# Editing a nanobody against a Clostridiaceae nucleotidyltransferase domain protein

The surface covered by the starting nanobody joins a helix near the target's N-terminus, a short strand-and-helix segment, and the loop at its C-terminal end. The target is a nucleotidyltransferase domain-containing protein from Clostridiaceae, possibly a single domain of it.

Target sequence: MFQKPELEQIIRQIIEKYNPQDIYVFGSYAKGVVHRYSDIDLCLIVDVQNKRAFKRRLHLEIDYDVDLDIVVYTPEQWQKYNDDPARFANIIDREGESLIGRFH

Starting nanobody: EVQLVESGGGLVQAGGSLGLSCSASGLLFFLNIMGWYRQAPGKQREFVARIYNNGSTKYADTVKGRFTISRDNAKNTVYLQMNSLKPEDTAVYYCSSQFIKALQYWGQGTLVTVSS

The predicted pose of the binder on its target:
Amino acid sequence: MFQKPELEQIIRQIIEKYNPQDIYVFGSYAKGVVHRYSDIDLCLIVDVQNKRAFKRRLHLEIDYDVDLDIVVYTPEQWQKYNDDPARFANIIDREGESLIGRFH
Amino acid sequence: EVQLVESGGGLVQAGGSLGLSCSASGLLFFLNIMGWYRQAPGKQREFVARIYNNGSTKYADTVKGRFTISRDNAKNTVYLQMNSLKPEDTAVYYCSSQFIKALQYWGQGTLVTVSS
């Protein structure tokens, strides 16, 4: 079986640099449909004042060799939206996998 | 490069005890769900025990009360303490790690033989 450590290395850098409250993996990785050059789709729950500036900083500071798609919610936004079926956050909560806060 | 290396297997008398360990490298151990599976000759690999990143555990019914899984995040090591061993526990025991459901890694296995 081919090992795919790229996701873990990206997650390690994100945790080390930004200490997010949680990270959700969604998209093809969460669905188990992973191939070479698959996009990595991450949702970061992180307390930042300016999400757009944070995304720019992340893409400059994180070392990655694949397409990386980042969605950001503050903890307050996540709490407001994650159970609202009209919001993308709800899709991420239902179909994605939490990495830090998962399963007790 | 992810590596999972099991140790501690061997021959033991029925009713005895044996401790297995699995050293992990090349992964974010503290975020991984760690587990043990086993495969007896002529049988399919079966779940034995799992320990989540928050420390909660799950066991196969056939080993509950006899086996204990634990982890040491500082040493990147997961353990399986096996007590009250039976001949039917004879198998190759595999360490596993799961970062997400679709991405699971396996060790090469360690043989446990339980004689009567």
């Amino acid at each position: 079986m081919f090992q795919k450590p790229e996701l873990e290395q990206i997650i390690r850098q994100i945790i080390e640099k930004y200490n997010p409250q949680d990270i959700y993996v969604f998209g093809s990785y969460a669905k188990g449909v992973v191939h070479r050059y698959s996009d990595i789709d991450l949702c970061l729950i992180v307390d930042v004042q300016n999400k757009r500036a944070f995304k720019r900083r992340l893409h400059l500071e994180i070392d990655y060799d694949v397409d990386l798609d980042i969605v950001v919610y503050t903890p307050e936004q996540w709490q407001k939206y994650n159970d609202d079926p009209a919001r993308f956050a709800n899709i991420i909560d239902r179909e994605g996998e939490s990495l830090i806060g998962r399963f007790h | 490069e992810v590596q999972l290396v099991e140790s501690g297997g061997g021959l033991v008398q029925a009713g005895g005890s044996l401790g297995l360990s699995c050293s992990a490298s090349g992964l974010l151990f503290f975020l991984n769900i760690m587990g043990w599976y086993r495969q007896a000759p002529g049988k399919q690999r079966e779940f034995v025990a799992r320990i989540y990143n928050n420390g909660s555990t799950k066991y196969a019914d056939t080993v509950k009360g006899r086996f204990t899984i634990s982890r040491d995040n500082a040493k990147n090591t997961v353990y399986l303490q096996m007590n009250s061993l039976k001949p039917e526990d004879t198998a190759v025991y595999y360490c596993s790690s799961q970062f997400i459901k679709a991405l699971q890694y396996w060790g090469q296995g360690t043989l446990v033989t339980v004689s009567s």

Every structure and outcome here is computed, and none has been measured. Residues are numbered sequentially along each chain, without an antibody numbering scheme. Each design is compared with the parent, the best design up to that point.

## F30S + N54G

The binder's Phe30, in CDR1, grazes target Ile15, while Asn54 in CDR2 rests on target Phe103. The design scores below the parent and has no reliable pose. Both edits remove side-chain bulk, and glycine also loosens the backbone, but their effects cannot be separated.

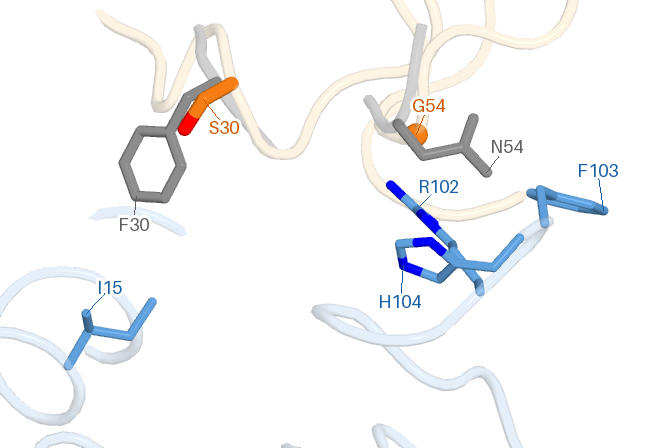
N54G and F30S near target Ile15 and Phe103, with old side chains gray, new ones orange and target residues blue. Dashes in these pictures mark polar contacts in a single prediction; some don't hold up in repeat predictions, and the text doesn't count them.

## L27K + I33D + Y52W

In CDR1, Leu27 brushes target Glu8 and Ile33 lies against target Arg102; Tyr52 in CDR2 meets target Phe103. This combination also scores below the parent, with its placement uncertain. Although the new charges look complementary to their neighbors, the cost of desolvating them or fitting tryptophan may outweigh any attraction.

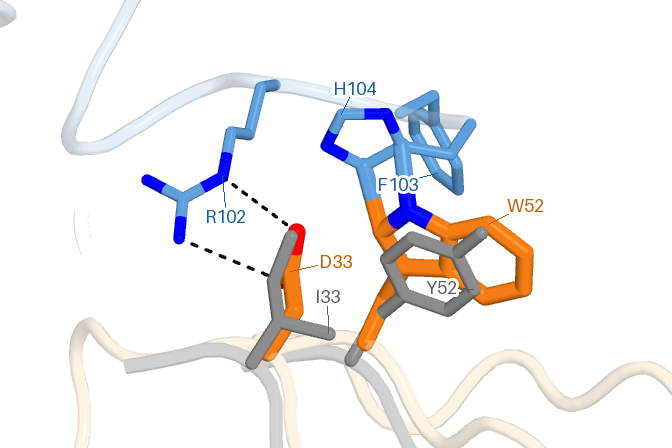
I33D and Y52W beside target Arg102, Phe103 and His104.

## N32Y

The binder's Asn32, in CDR1, makes only glancing contact with target Glu8 and Arg102. With tyrosine here, the design scores above the parent and replaces it.

Tyr32 both hydrogen-bonds to target Glu8 and packs against it, so the longer side chain probably helps by reaching the helix properly. Elsewhere, the binder's Asn53 trades a bond to the backbone of target Leu99 for contact with target Arg102, and Tyr105 leaves target Gln3.

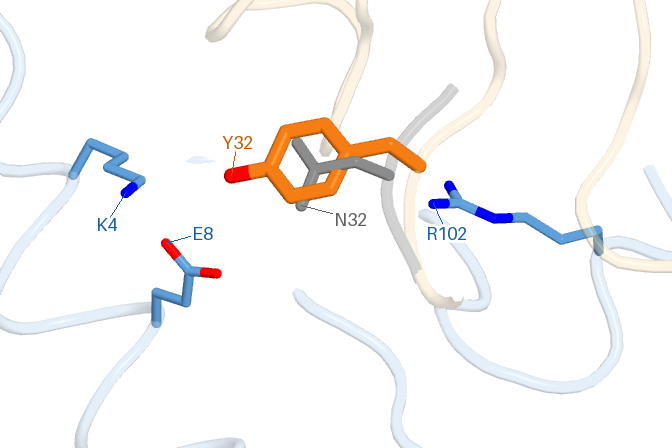
N32Y with target Lys4, Glu8 and Arg102.

## I100K + K101H + L103D

All three edits fall in CDR3. The binder's Ile100 packs against target Val25, Tyr29 and Glu97, Lys101 contacts that glutamate and bonds to it through the backbone, and Leu103 covers target Phe2 and Lys4. The result scores far below the parent, and no pose is trustworthy. Placing charges at two nonpolar contacts is a plausible cause, though no edit is tested alone.

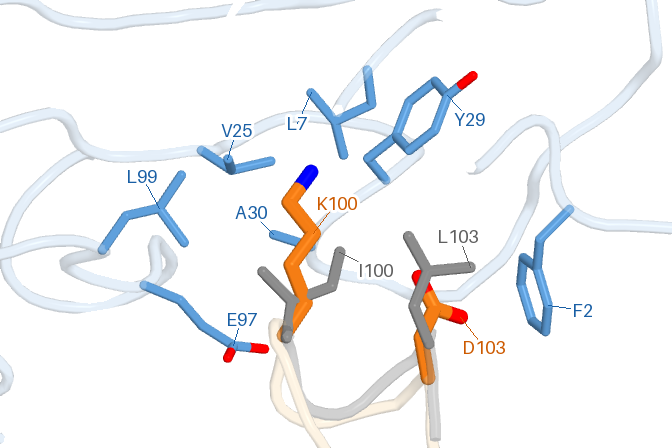
I100K and L103D laid onto the parent's pose, among target Phe2, Val25, Tyr29 and Glu97.

## N53S + F99I + A102K

Asn53 in CDR2 hydrogen-bonds to target Arg102. In CDR3, Phe99 sits among target Leu7, Glu8, Ile11 and Leu99, its backbone bonded to Arg102, and Ala102 touches target Phe2. The design scores below the parent, without a dependable binding mode. Isoleucine's branching close to the backbone may fit poorly, but either accompanying edit could be responsible.

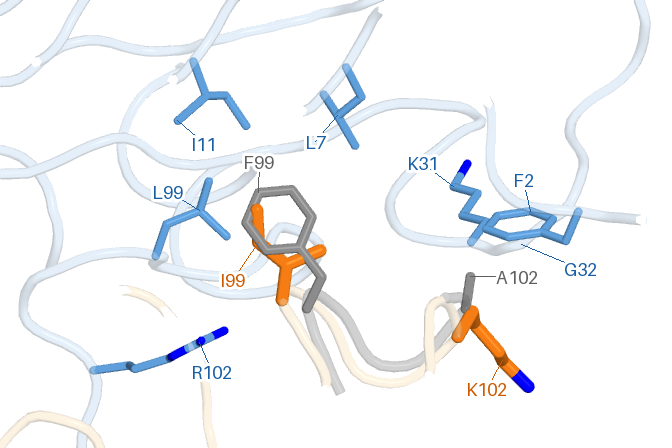
F99I and A102K near target Phe2, Leu7, Ile11 and Leu99.

## L31S

Leu31, in CDR1, packs against target Ile11 and makes a backbone hydrogen bond to target Arg102. This single edit scores far below the parent and leaves the pose unresolved. Serine keeps the same backbone groups, so the likely loss is leucine's hydrophobic cover over the helix.

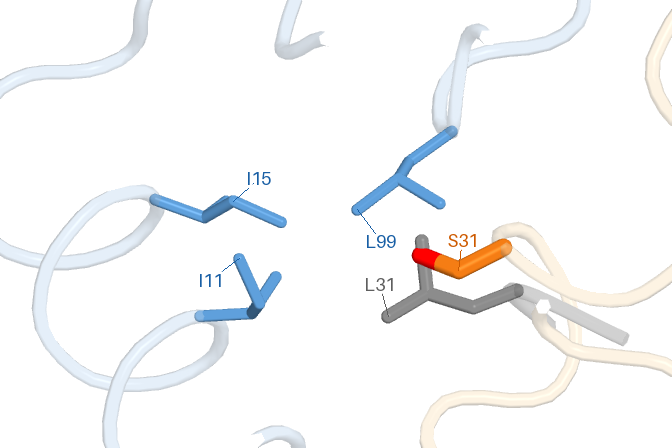
L31S facing target Ile11, Ile15 and Leu99.

## L27D + L103E

The binder's Leu27 lightly touches target Lys4 and Glu8, and Leu103 lies on target Phe2 and Lys4. The acidic pair scores below the parent, and the model cannot place it with confidence. Any attraction to the lysine apparently fails to compensate, perhaps because a carboxylate is a poor partner for the phenylalanine ring.

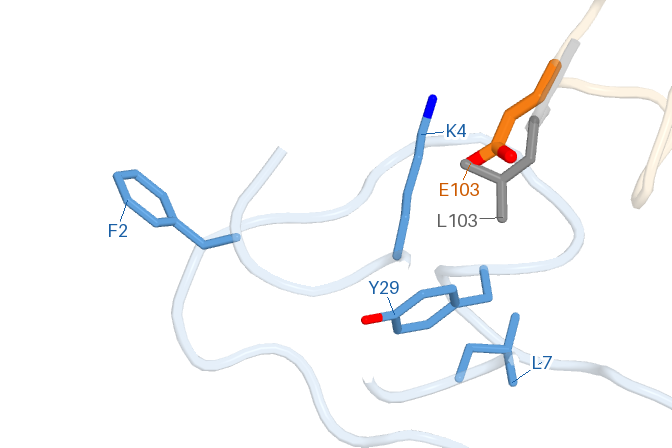
L103E beside target Phe2, Lys4, Leu7 and Tyr29.

## I100H

Here the binder's Ile100, which contacts target Val25, Tyr29 and Glu97, changes alone. Histidine scores far below the parent, with no settled pose. A flat, polar ring probably cannot fill this site as a compact aliphatic group does, a preference consistent with the earlier lysine variant.

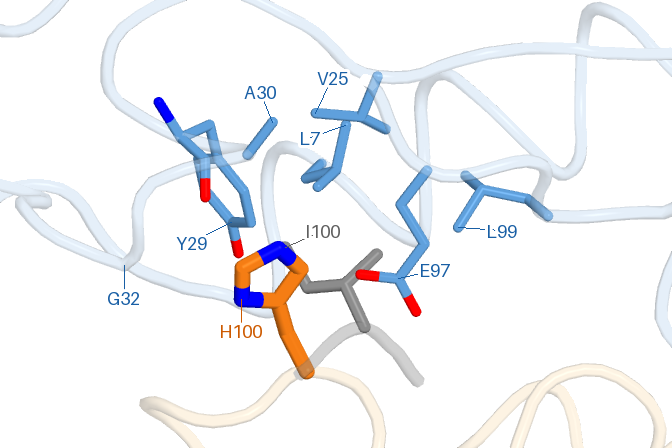
I100H among target Leu7, Val25, Tyr29 and Glu97.

## L31F + Y32F + I100Y

The binder's Leu31 covers target Ile11, Tyr32 bonds to target Glu8, and Ile100 occupies the site by target Val25 and Tyr29. Together these edits score far below the parent and yield no credible pose. Two aliphatic side chains become larger rings and a hydrogen-bonding hydroxyl disappears; crowding, the missing bond or both could explain the drop.

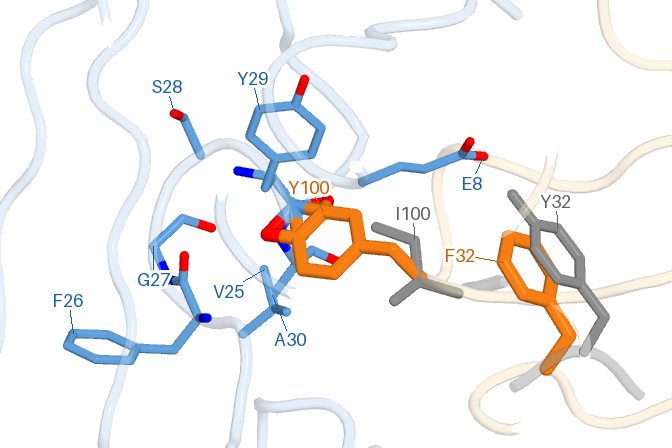
I100Y and Y32F with target Glu8, Val25 and Tyr29.

## Y32P

Tyr32 provides the binder with both packing and a hydrogen bond at target Glu8. Proline in its place scores far below the parent, and the docking becomes uncertain. It cannot reproduce tyrosine's reach or bond, and its constrained backbone may also distort CDR1.

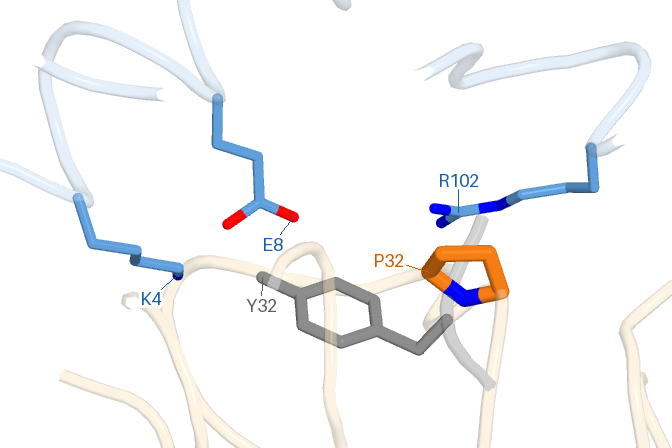
Y32P laid onto the parent's pose, near target Lys4, Glu8 and Arg102.

## L27F + F99W + K101G

The binder's Leu27 skims target Lys4 and Glu8, Phe99 lies against target Leu7, Glu8, Ile11 and Leu99, and Lys101 engages target Glu97. Far below the parent is where this design scores, again without a reliable pose. Tryptophan may be too large and glycine may loosen CDR3, though neither effect is isolated.

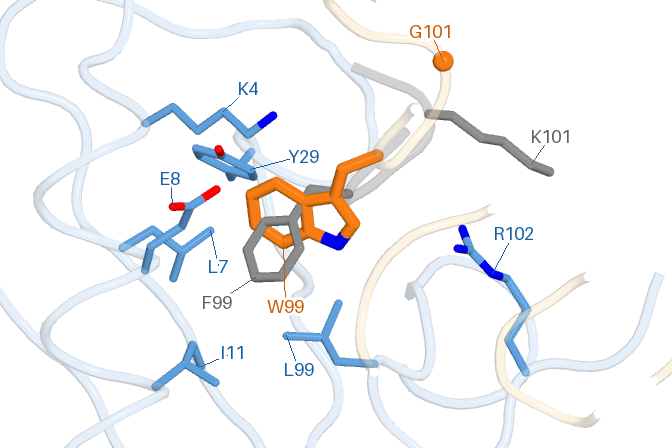
F99W and K101G with target Leu7, Glu8, Ile11 and Leu99.

## L28T + N53L + K58E

Leu28 in CDR1 packs against target Glu8 and Arg12, with a backbone bond to Glu8. In CDR2, Asn53 bonds to target Arg102, while Lys58 has no lasting contact. The design scores far above the parent, and all three edits are carried forward.

The pose shifts. Leu53 packs on target Ile100, and their backbones hydrogen-bond; Thr28 retains contact with target Arg12, and Glu58 stays clear. The binder's Leu31 gains target Glu8 and Arg12, and Tyr52 gains target Gly101. Meanwhile, Leu31 and Phe99 lose their backbone bonds to target Arg102, and the binder's Ile100 leaves target Val25. Nonpolar packing on the C-terminal loop may favor this new seating, but the credit belongs to the set.

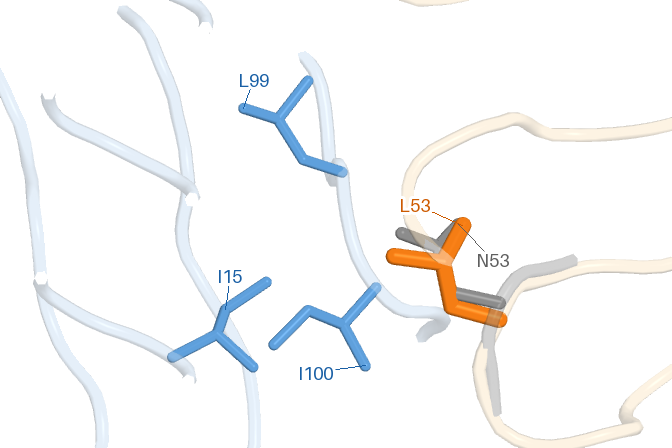
N53L near target Ile15, Leu99 and Ile100, with the old binder laid onto the new pose.

## F99L + K101R + A102Y

In CDR3, Phe99 contacts target Leu7, Glu8 and Ile11, Lys101 engages target Glu97, and Ala102 now has no steady partner. Scoring above the parent, this design takes its place.

The binder's Leu99 keeps the same helix contacts. Arg101 retains the backbone bond to target Glu97 and adds one to the backbone of target Ala30, while Tyr102 reaches target Lys31 and Gly32. The binder's Gln98 also bonds to target Glu97, and its Ile100 meets target Leu7. The gain plausibly comes from enlarging the footprint while preserving hydrophobic packing.

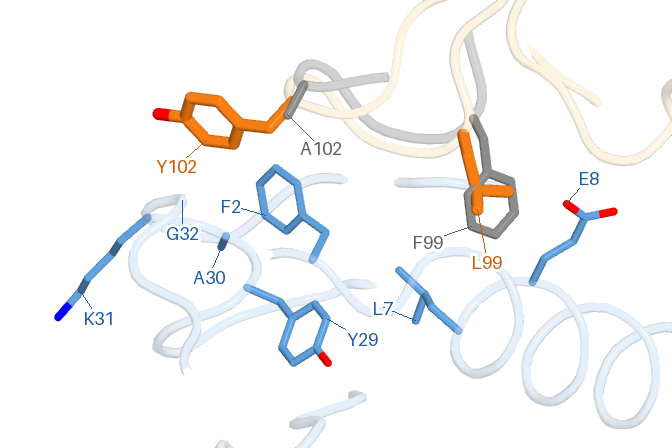
F99L and A102Y with target Leu7, Glu8, Lys31 and Gly32.

## L53A + N54I + Y105R

The binder's Leu53 and Asn54 both pack on target Ile100 and share backbone bonds with it, and Asn54 also bonds to the backbone of target Gly101. Tyr105, in CDR3, packs on and bonds to target Lys4. The design scores far below the parent.

Ala53 only grazes target Leu99, Ile54 contacts target Ile100 and Arg102 without the former bonds, and Arg105 loses the target, possibly repelled by Lys4. The binder's Arg101 also loses its bond to target Ala30. These combined losses probably explain the fall.

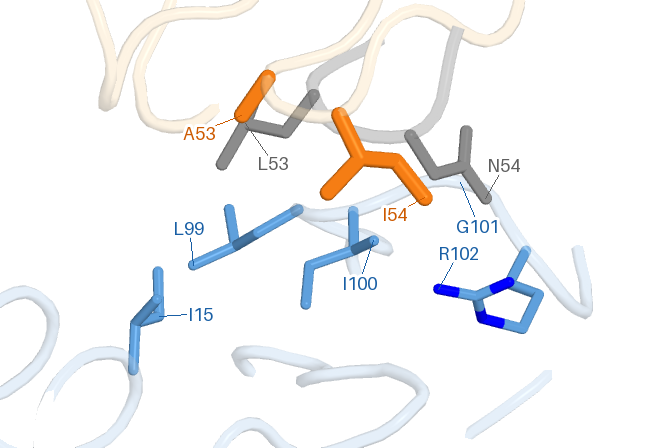
N54I and L53A along target Leu99, Ile100, Gly101 and Arg102.

## Y52N

Tyr52 in CDR2 lies on target Ile100 and Gly101. The asparagine variant scores above the parent and is kept.

Asn52 hydrogen-bonds to the backbone of target Ile100 and packs on target Phe103. The binder's Leu53 and Asn54 lose their backbone-to-backbone bonds with target Ile100, and Asn54 its bond to target Gly101. In exchange, the backbones of Gly26 and Thr28 in CDR1 bond to target Lys4 and Glu8, respectively. A smaller polar residue seems to let both loops settle more favorably.

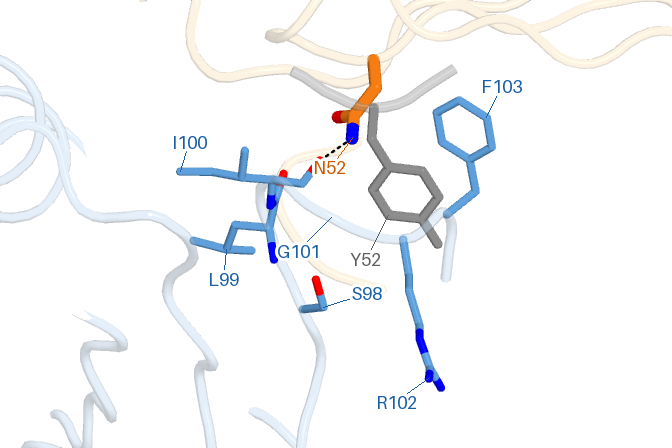
Y52N beside target Ile100, Gly101 and Phe103.

## I33T + S56R

Ile33 in CDR1 and Ser56 in CDR2 both touch target Phe103. This pair scores above the parent and is carried forward.

Both new residues keep that contact, and Arg56 additionally packs on target Gly101 and bonds to its backbone. The binder's Arg50 gains a bond to the backbone of target His104 and its Leu99 meets target Leu99, while Asn54 loses a remaining bond to the backbone of target Ile100. Arginine's reach may explain the improvement, although threonine could contribute.

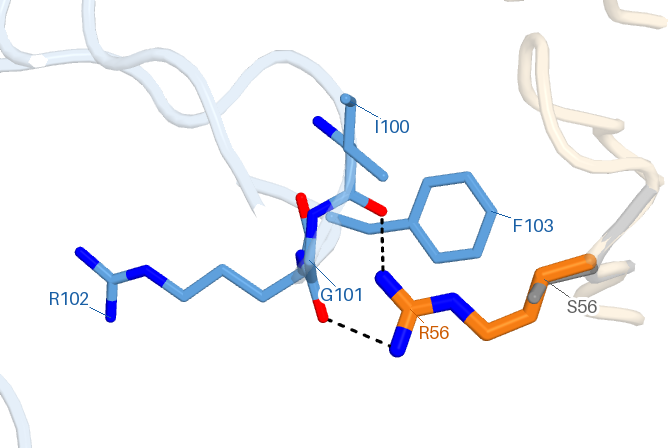
S56R with target Ile100, Gly101, Arg102 and Phe103.

## The resulting nanobody

The best design overall carries L28T + N32Y + I33T + Y52N + N53L + S56R + K58E + F99L + K101R + A102Y. It scores far above the start, and its interface is predicted with confidence.

Final sequence: EVQLVESGGGLVQAGGSLGLSCSASGLTFFLYTMGWYRQAPGKQREFVARINLNGRTEYADTVKGRFTISRDNAKNTVYLQMNSLKPEDTAVYYCSSQLIRYLQYWGQGTLVTVSS

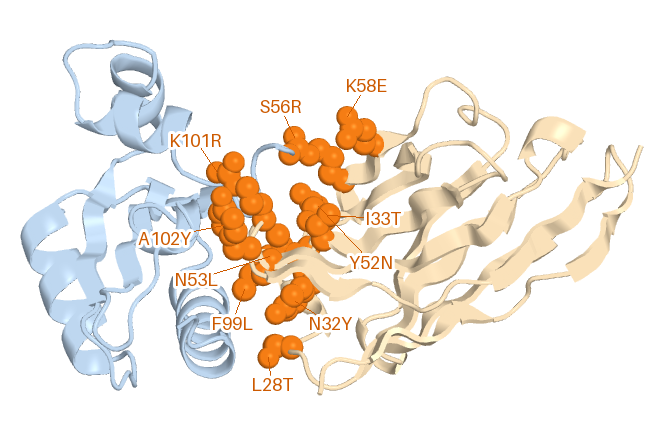
The whole final complex, with the target pale blue, the binder pale orange and side chains that differ from the start as orange spheres.

## What this target wants from a binder

The predictions favor aliphatic side chains at the center of the interface: binder Leu31 and Leu99 against the helix around target Ile11, and binder Ile100 by target Val25 and Tyr29. Binder Tyr32 supplies the reach and hydroxyl that suit target Glu8. Single edits support the choices at binder positions 31, 32 and 100.

Along the target's C-terminal loop, the models favor a small polar residue at binder position 52, leucine at 53 and arginine at 56, combining bonds to the target backbone with packing on target Ile100 and Phe103. In CDR3, Arg101 and Tyr102 extend coverage to target Ala30 through Gly32, while Leu103 and Tyr105 cover the N-terminus. Apart from Asn52, the evidence for these comes from grouped edits.

The predictions disfavor serine at binder position 31, proline at 32 and histidine at 100. Less certainly, they argue against acids at 103, tryptophan at 52 or 99, and trading a nonpolar contact for a charge simply because an opposite charge lies nearby.